Target, a phosphoesterase from Bacteroidota: MTTIGLLSDTHGFLDQKILHHFEDCNEIWHAGDIGPGNILQLLQKICRVRVVWGNIDDATLRRQIPEVDLFQCEDFKIMMIHIAGKFGSYTPQVKQLIVEHKPEILVCGHSHILKIAQDKKFNVMYLNPGAAGTYGFHTVRTLIKFDVHEHNISNMRIIEMSKFENQAIV

Starting design, a 79-residue minibinder: QFNFKAILKYQLRRQEEEFKEFEENMSDEEREQFEEMFKDLIEELEEESENDPEIRRLLERARRLRRRFIRLARRKRRQ

Predicted complex (target, then binder):
Amino acid sequence: MTTIGLLSDTHGFLDQKILHHFEDCNEIWHAGDIGPGNILQLLQKICRVRVVWGNIDDATLRRQIPEVDLFQCEDFKIMMIHIAGKFGSYTPQVKQLIVEHKPEILVCGHSHILKIAQDKKFNVMYLNPGAAGTYGFHTVRTLIKFDVHEHNISNMRIIEMSKFENQAIV
Amino acid sequence: QFNFKAILKYQLRRQEEEFKEFEENMSDEEREQFEEMFKDLIEELEEESENDPEIRRLLERARRLRRRFIRLARRKRRQ
């Protein structure tokens, strides 16, 4: 059984609440727009981190991590990319990758709007965790946690955090 | 399996709260996002509503929210 902590769009902000919620995770998936600072290093102290870059991430970071991550989690094929387009109407790049690789789960960010839905047309489960950071139009910060066992997803949770009562980690 | 009903309920509550927050100061970009979000959620609720009275109540809430959004969008176009 693999416990996943899923976040996106930190934009340079990470606090103890995120670290606490993810302390029991086996993997952390970050869907991009990480921002400056040591965010990835702090998350890596907990467990393995899978990450893609987002549109605000600089050239140094883009050289170190991929734009698209195609990977296996237990029996699931996962594709993670920061900008996928609109649910059901993906970018041409993402549509092509879905057809070629047939991922079962598509993980993205960018919109700062949490969405969990099955796309029956493309036969993919769409996961966008919303924004974990404080920058943007969102009114609450969000995380997703879930368990994967063989070819089964269970115990999915949406974790809300206040956008305005936060203390950044030094 | 996870509980899709709880997720649909959560997502409707978030849409209601986000719309209330931006109702008076909605940009054109935000308006397009809300229009697509309402359409998507209503379609998901319609697919799940046939034999579940809780889903039917969520669907009626979502349709009322969309009607309110449409009325707001009409006023903004006149201005």
């Amino acid at each position: 059984m693999t416990t996943i902590g899923l976040l996106s769009d930190t934009h340079g902000f990470l606090d103890q609440k995120i670290l606490h919620h993810f302390e029991d995770c086996n993997e952390i998936w970050h869907a991009g727009d990480i921002g400056p600072g040591n965010i990835l290093q702090l998350l890596q102290k907990i467990c393995r981190v899978r990450v893609v870059w987002g549109n605000i991430d600089d050239a140094t970071l883009r050289r170190q991590i991929p734009e698209v991550d195609l990977f296996q989690c237990e029996d699931f094929k996962i594709m993670m990319i920061h900008i996928a387009g609109k649910f059901g109407s993906y970018t041409p790049q993402v549509k092509q990758l879905i057809v070629e690789h047939k991922p079962e789960i598509l993980v993205c960010g960018h919109s700062h709007i949490l969405k969990i839905a099955q796309d029956k047309k493309f036969n993919v489960m769409y996961l966008n965790p919303g924004a974990a950071g404080t920058y943007g139009f969102h009114t609450v910060r969000t995380l997703i946690k879930f368990d994967v066992h063989e070819h089964n997803i269970s115990n999915m949770r949406i974790i809300e955090m206040s956008k305005f009562e936060n203390q950044a980690i030094v | 399996q996870f509980n899709f009903k709880a997720i649909l309920k959560y997502q409707l509550r978030r849409q209601e709260e986000e719309f209330k927050e931006f109702e008076e100061n909605m940009s054109d970009e935000e308006r397009e996002q809300f229009e697509e979000m309402f359409k998507d959620l209503i379609e998901e609720l319609e697919e799940e509503s046939e034999n579940d009275p809780e889903i039917r109540r969520l669907l009626e809430r979502a349709r009322r929210l969309r009607r309110r959004f449409i009325r707001l969008a009409r006023r903004k176009r006149r201005q």

The site combines hydrophobic strand residues (Ile116, Met125, Ile153, Ile158), a loop from Phe137 to Val140, and the charged Lys86, Lys115, Lys120 and Glu160. The binder meets it with an N-terminal loop and two helices. Below, residues numbered up to 79 are the binder's and all higher numbers are the target's. Every structure and binding outcome here is computed; none is measured. Each mutant is compared with the template, the best design up to that point.

With isoleucine in place of Glu18, alanine in place of Phe22 and isoleucine in place of Gln33, the first mutant ranks lower. In the template, Glu18 and Phe22 of helix 1 meet Thr139, the glutamate by a hydrogen bond, while Gln33 of helix 2 rests on Ile113. The mutant cannot be placed reliably, so the cause stays open.

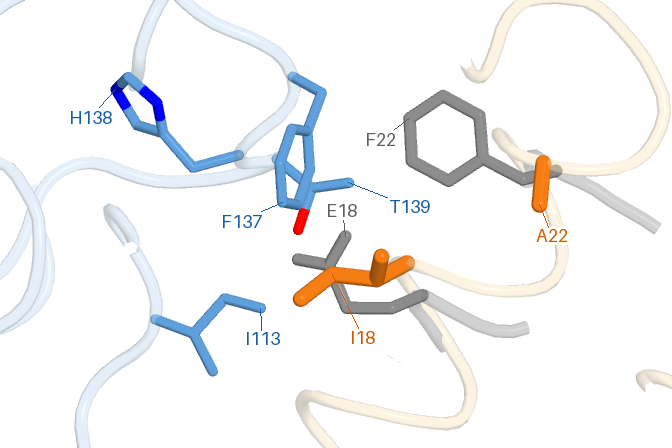
Isoleucine in place of Glu18 and alanine in place of Phe22 near Ile113, Phe137 and Thr139, with old side chains gray, new ones orange and target residues blue. Dashes in these pictures mark polar contacts in a single prediction; the text goes by what most predictions agree on, which may be fewer bonds.

Leucine in place of Tyr10, lysine in place of Arg13 and arginine in place of Glu18 give a far poorer predicted binder, with an uncertain pose. Tyr10 lies against Ile158 and hydrogen-bonds to Glu160, whereas Arg13 has no lasting contact. Losing the tyrosine or reversing the charge beside Thr139 could each be responsible.

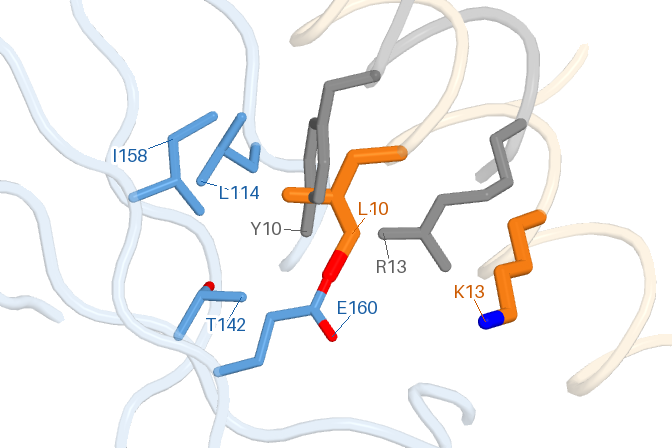
Leucine in place of Tyr10 and lysine in place of Arg13, with Ile158 and Glu160.

Glutamate in place of Gln1, methionine in place of Gln11 and glycine in place of Glu30 are together expected to hurt. Gln1 binds through its backbone and Glu30 only grazes Phe137, but Gln11 hydrogen-bonds to the Ile116 backbone, a role methionine's side chain cannot fill. Glycine may also loosen helix 2. With no dependable pose, both explanations are tentative.

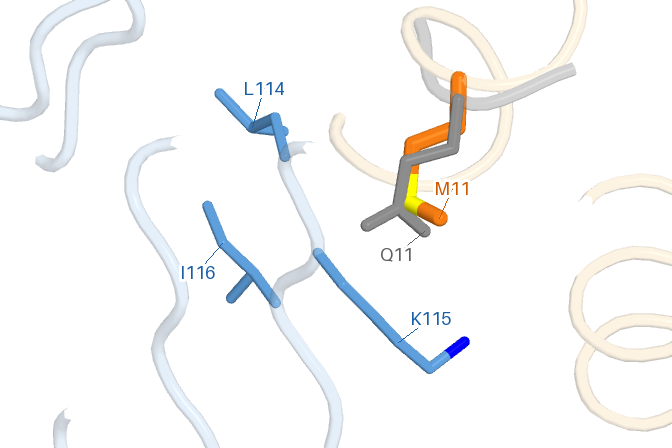
Methionine in place of Gln11, with Leu114, Lys115 and Ile116.

For phenylalanine in place of Tyr10 alone, the predicted effect is negative. Only the hydroxyl is removed, which suggests that its hydrogen bond to Glu160 helps seat this template, although the mutant's own placement is unresolved.

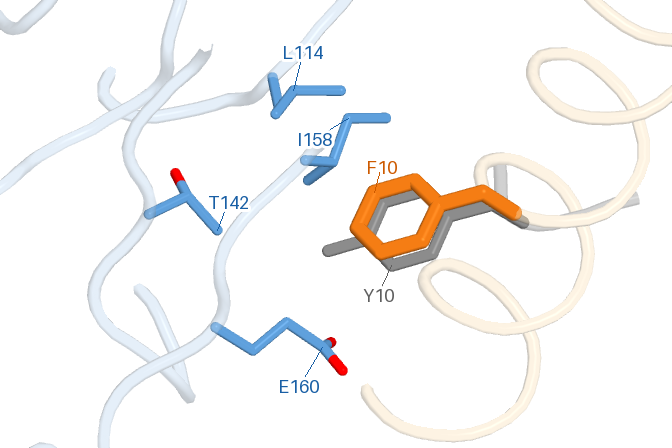
Phenylalanine in place of Tyr10, with Ile158 and Glu160.

Phenylalanine in place of Arg14 ranks far lower and yields no trustworthy pose. The helix 1 arginine hydrogen-bonds to Thr139, lies against Val140 and forms a salt bridge with Glu160. A phenyl ring offers neither charge nor hydrogen-bond donors, which probably explains the drop.

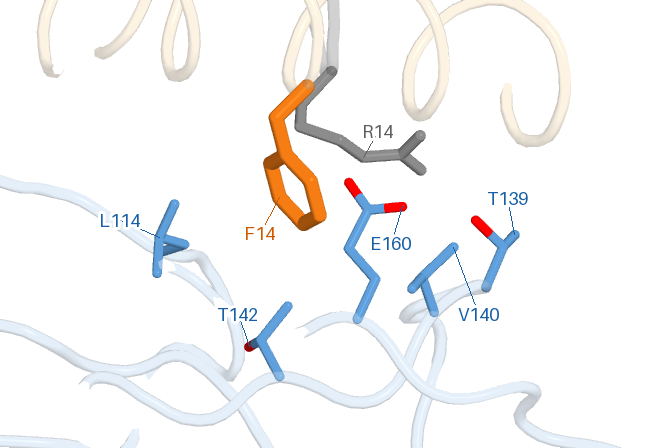
Phenylalanine in place of Arg14, with Thr139, Val140 and Glu160.

Tyrosine in place of Phe2, asparagine in place of Asp40 and glutamine in place of Glu47 have a strongly negative predicted effect. Phe2 sits among Met125, Ile153 and Met156, where a hydroxyl may be unwelcome. The other substitutions remove negative charges near Lys115 and Lys120, including the Glu47 salt bridge. The pose is too uncertain to separate these possibilities.

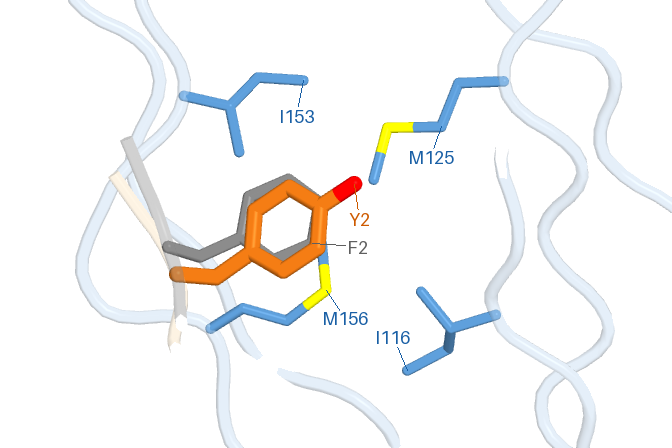
Tyrosine in place of Phe2, with Met125, Ile153 and Met156.

Alanine in place of Phe22, isoleucine in place of Gln33 and serine in place of Asp40 make a better predicted binder, which becomes the template. Ala22 gives up the contact with Thr139. Position 33 moves from Ile113 to Phe137, joined there by Glu30 and Phe34, and Ser40 hydrogen-bonds to Lys115, which the aspartate only brushed. A closer fit of helix 2 plausibly explains the gain, though no substitution is isolated.

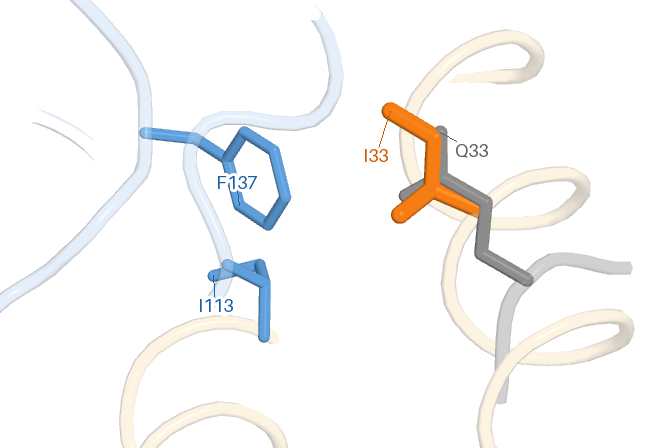
Isoleucine in place of Gln33, with Ile113 and Phe137.

The mutant with serine in place of Gln1, glutamine in place of Arg14 and aspartate in place of Glu17 ranks much lower. Ser1 gains backbone hydrogen bonds to Asn152 and Ile153, and position 17 stays clear of the target. The shorter, neutral Gln14 loses the bond to Thr139 and scarcely reaches Val140, making it the likeliest cause.

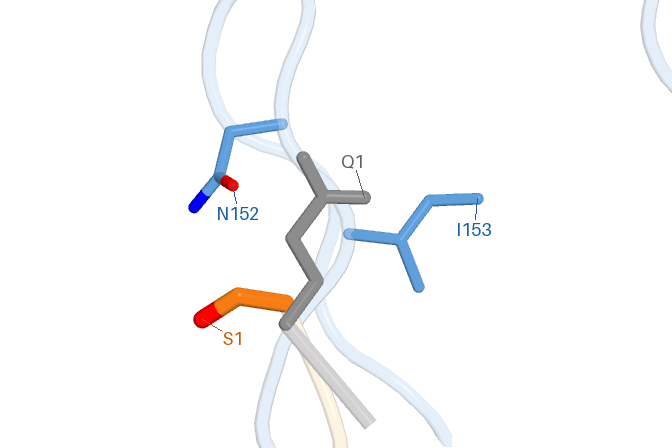
Serine in place of Gln1, with Asn152 and Ile153.

Tryptophan in place of Phe4 is expected to help, and is carried forward. At the start of helix 1, phenylalanine has no consistent contact, but the larger indole reaches Ile116, Ala117 and Met125. Gln11 also settles against Leu114. Covering more of the hydrophobic strand surface is the probable benefit.

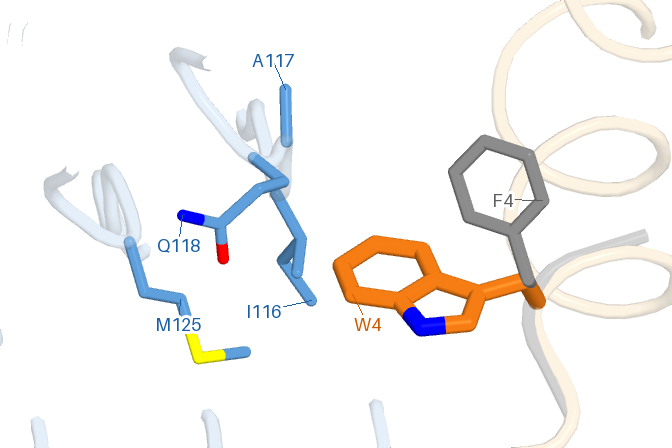
Tryptophan in place of Phe4, with Ile116, Ala117 and Met125.

Aspartate in place of Glu17 leaves the ranking about level, and the template stays. Neither acid engages the target steadily, so this substitution probably contributed little to the earlier drop alongside Gln14.

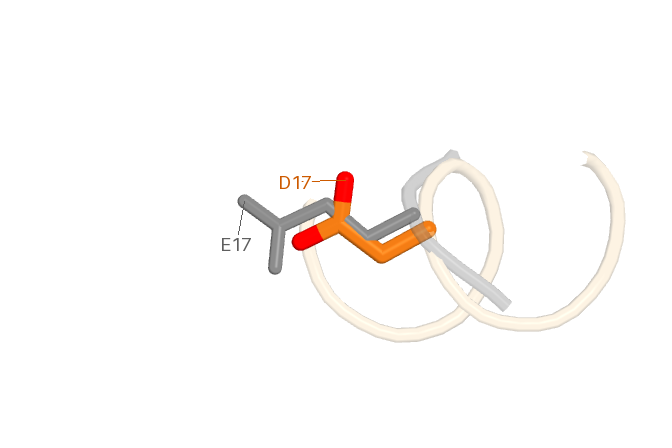
Aspartate in place of Glu17, with no target residue close enough to be drawn.

With leucine in place of Glu32 and tyrosine in place of both Ser40 and Glu44, the predicted effect is strongly negative. Glu32 has no regular partner, but Ser40 and Glu44 hold Lys115 by a hydrogen bond and a salt bridge. The bulky rings may crowd that lysine while removing its countercharge, though no reliable pose confirms this.

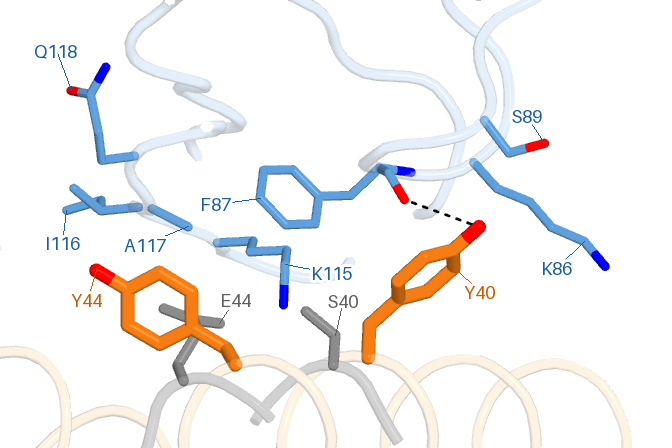
Tyrosine in place of Ser40 and Glu44, with Lys86, Phe87 and Lys115.

Isoleucine in place of Glu18, now alone, makes little predicted difference and is not kept. The glutamate touches Ile113 and His138 and hydrogen-bonds to the side chain and backbone of Thr139. Isoleucine trades these for Phe137, which Met26 also reaches, while Ile33 leaves that ring and Glu47 releases Lys120. New nonpolar packing seems to offset the losses.

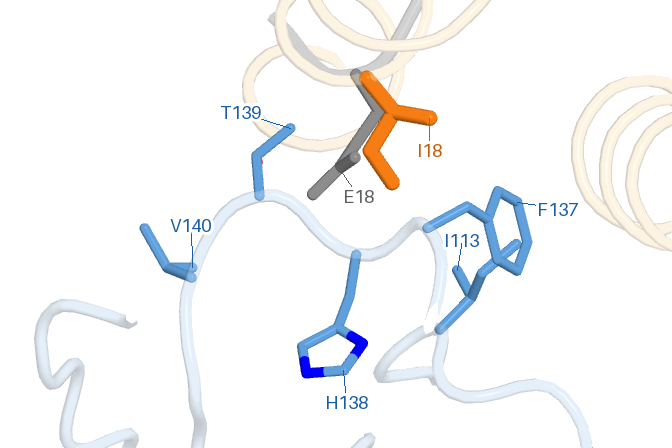
Isoleucine in place of Glu18, with Ile113, Phe137, His138 and Thr139.

Histidine in place of Trp4, lysine in place of Arg13 and methionine in place of Glu18 rank lower. Met18 swaps the Thr139 bonds for packing against Ile113 and Phe137, and Lys13 loses only a glancing contact with Glu160. The smaller, more polar His4 no longer holds the hydrophobic patch, probably the main cost.

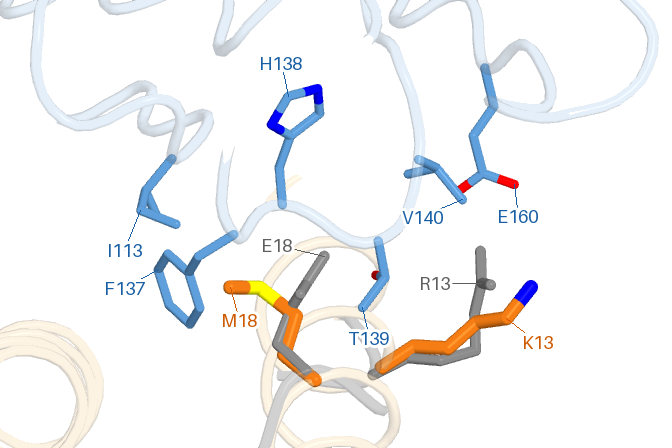
Methionine in place of Glu18 and lysine in place of Arg13, with Ile113, Phe137, Thr139 and Glu160.

Serine in place of Gln1, isoleucine in place of Glu18 and aspartate in place of Glu44 produce a poorer predicted binder. Position 1 remains loosely engaged, and Asp44 keeps the Lys115 salt bridge. Ile18 touches Thr139 without hydrogen bonding, and Met26 replaces Ile33 on Phe137. Since Ile18 alone is about neutral, these contacts do not clearly explain the decline.

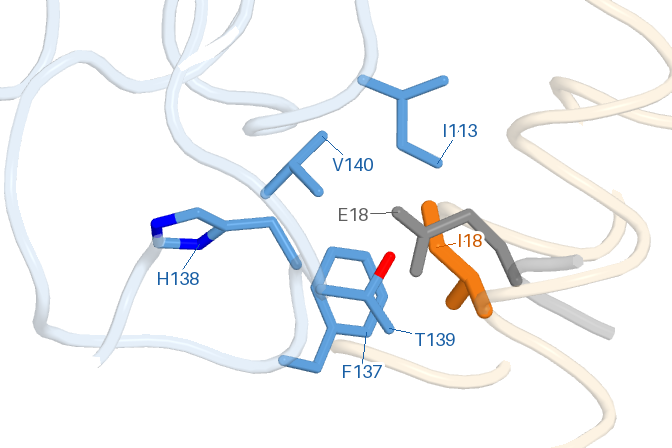
Isoleucine in place of Glu18, with Phe137, His138 and Thr139.

Tyrosine in place of Glu30, aspartate in place of Glu36 and lysine in place of Glu48 are expected to hurt. Tyr30 keeps the Phe137 contact, but Phe34 loses it. Asp36 no longer pairs with Lys86, nor Glu44 with Lys115, and Lys48 puts positive charge where glutamate grazed Lys120. Helix 2 appears to sit less well, with no single substitution clearly responsible.

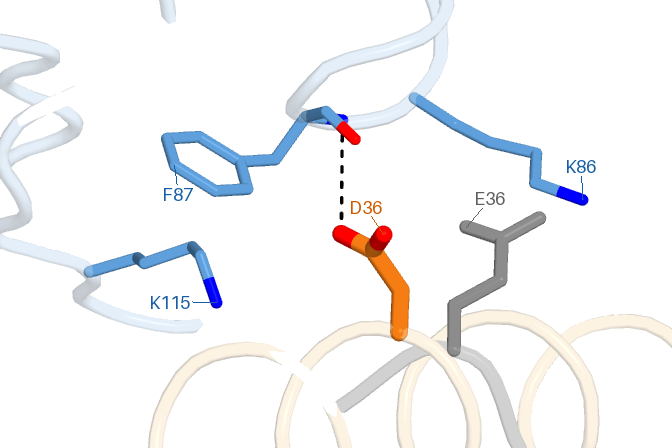
Aspartate in place of Glu36, with Lys86, Phe87 and Lys115.

Alanine in place of Glu47 ranks about the same, leaving the template unchanged. The salt bridge to Lys120 disappears, so it seems to contribute little, as is common for solvent-exposed ion pairs.

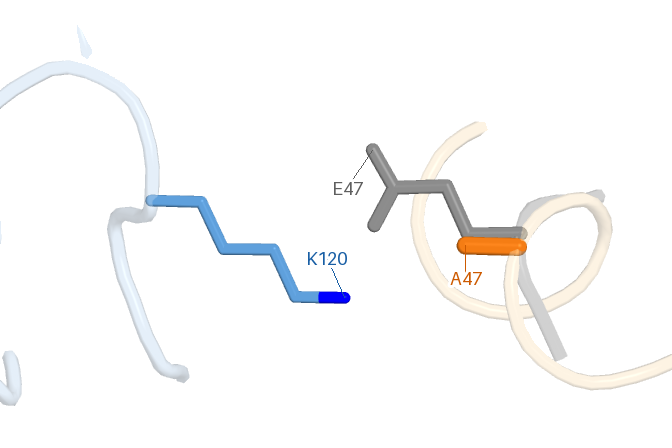
Alanine in place of Glu47, with Lys120.

Serine in place of Gln1, isoleucine in place of Phe2 and aspartate in place of Glu36 have a positive predicted effect and are adopted. Ser1 forms a backbone-to-backbone hydrogen bond with Ile153, and Ile2 covers Met125, Ile153 and Met156 as phenylalanine did. Asp36 retains the Lys86 salt bridge here, so its shorter length need not break that pair. The N-terminus may fit better, but Ser1 and Asp36 also occur in lower-ranked mutants, and Ile2 is never tested alone.

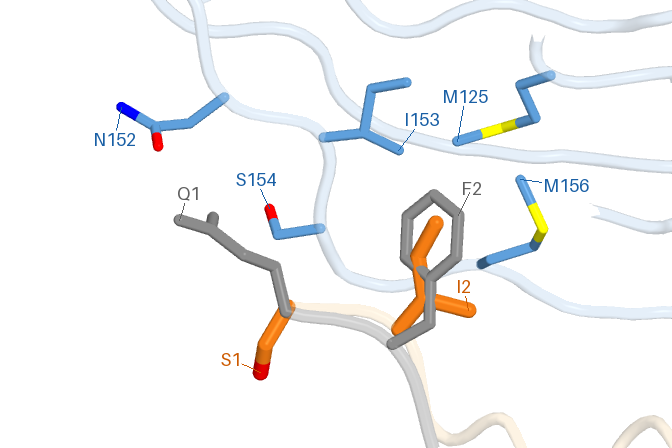
Isoleucine in place of Phe2 and serine in place of Gln1, with Met125, Ile153 and Met156.

This mutant is the best overall and ranks far higher than the start, with a confidently modelled interface. It carries Ser1, Ile2, Trp4, Ala22, Ile33, Asp36 and Ser40.

Final design: SINWKAILKYQLRRQEEEFKEAEENMSDEEREIFEDMFKSLIEELEEESENDPEIRRLLERARRLRRRFIRLARRKRRQ

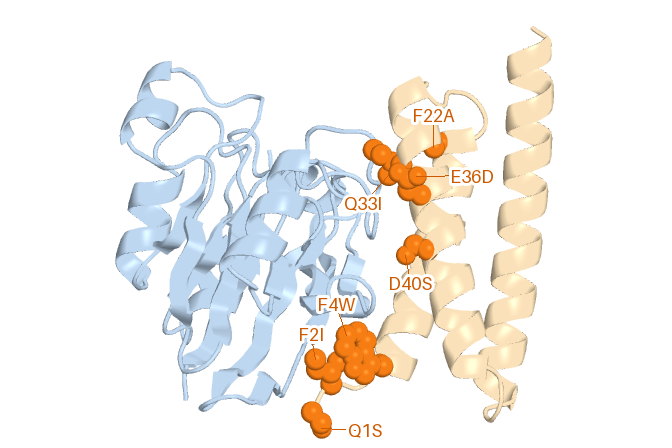
The final complex, with the target pale blue, the binder pale orange and side chains that differ from the start as orange spheres.

The predictions favor hydrophobic cover of the target's strands, with a nonpolar residue at binder position 2 and tryptophan at 4. Along helix 1 they favor arginine at 14, reaching Thr139, Val140 and Glu160, and tyrosine at 10, although its hydroxyl bond is absent from the final model. Gln11 supplies a hydrogen bond to the Ile116 backbone, and position 18 accepts either glutamate or isoleucine. On helix 2, the favored arrangement has Ile33 and Phe34 against Phe137, a small polar residue at 40, and acids at 36 and 44 facing Lys86 and Lys115. Positions 17 and 47 look tolerant. The substitutions to avoid are phenylalanine at 10 or 14 and, on the weaker evidence of combined mutants, glutamine at 14, histidine at 4 and bulky rings around Lys115.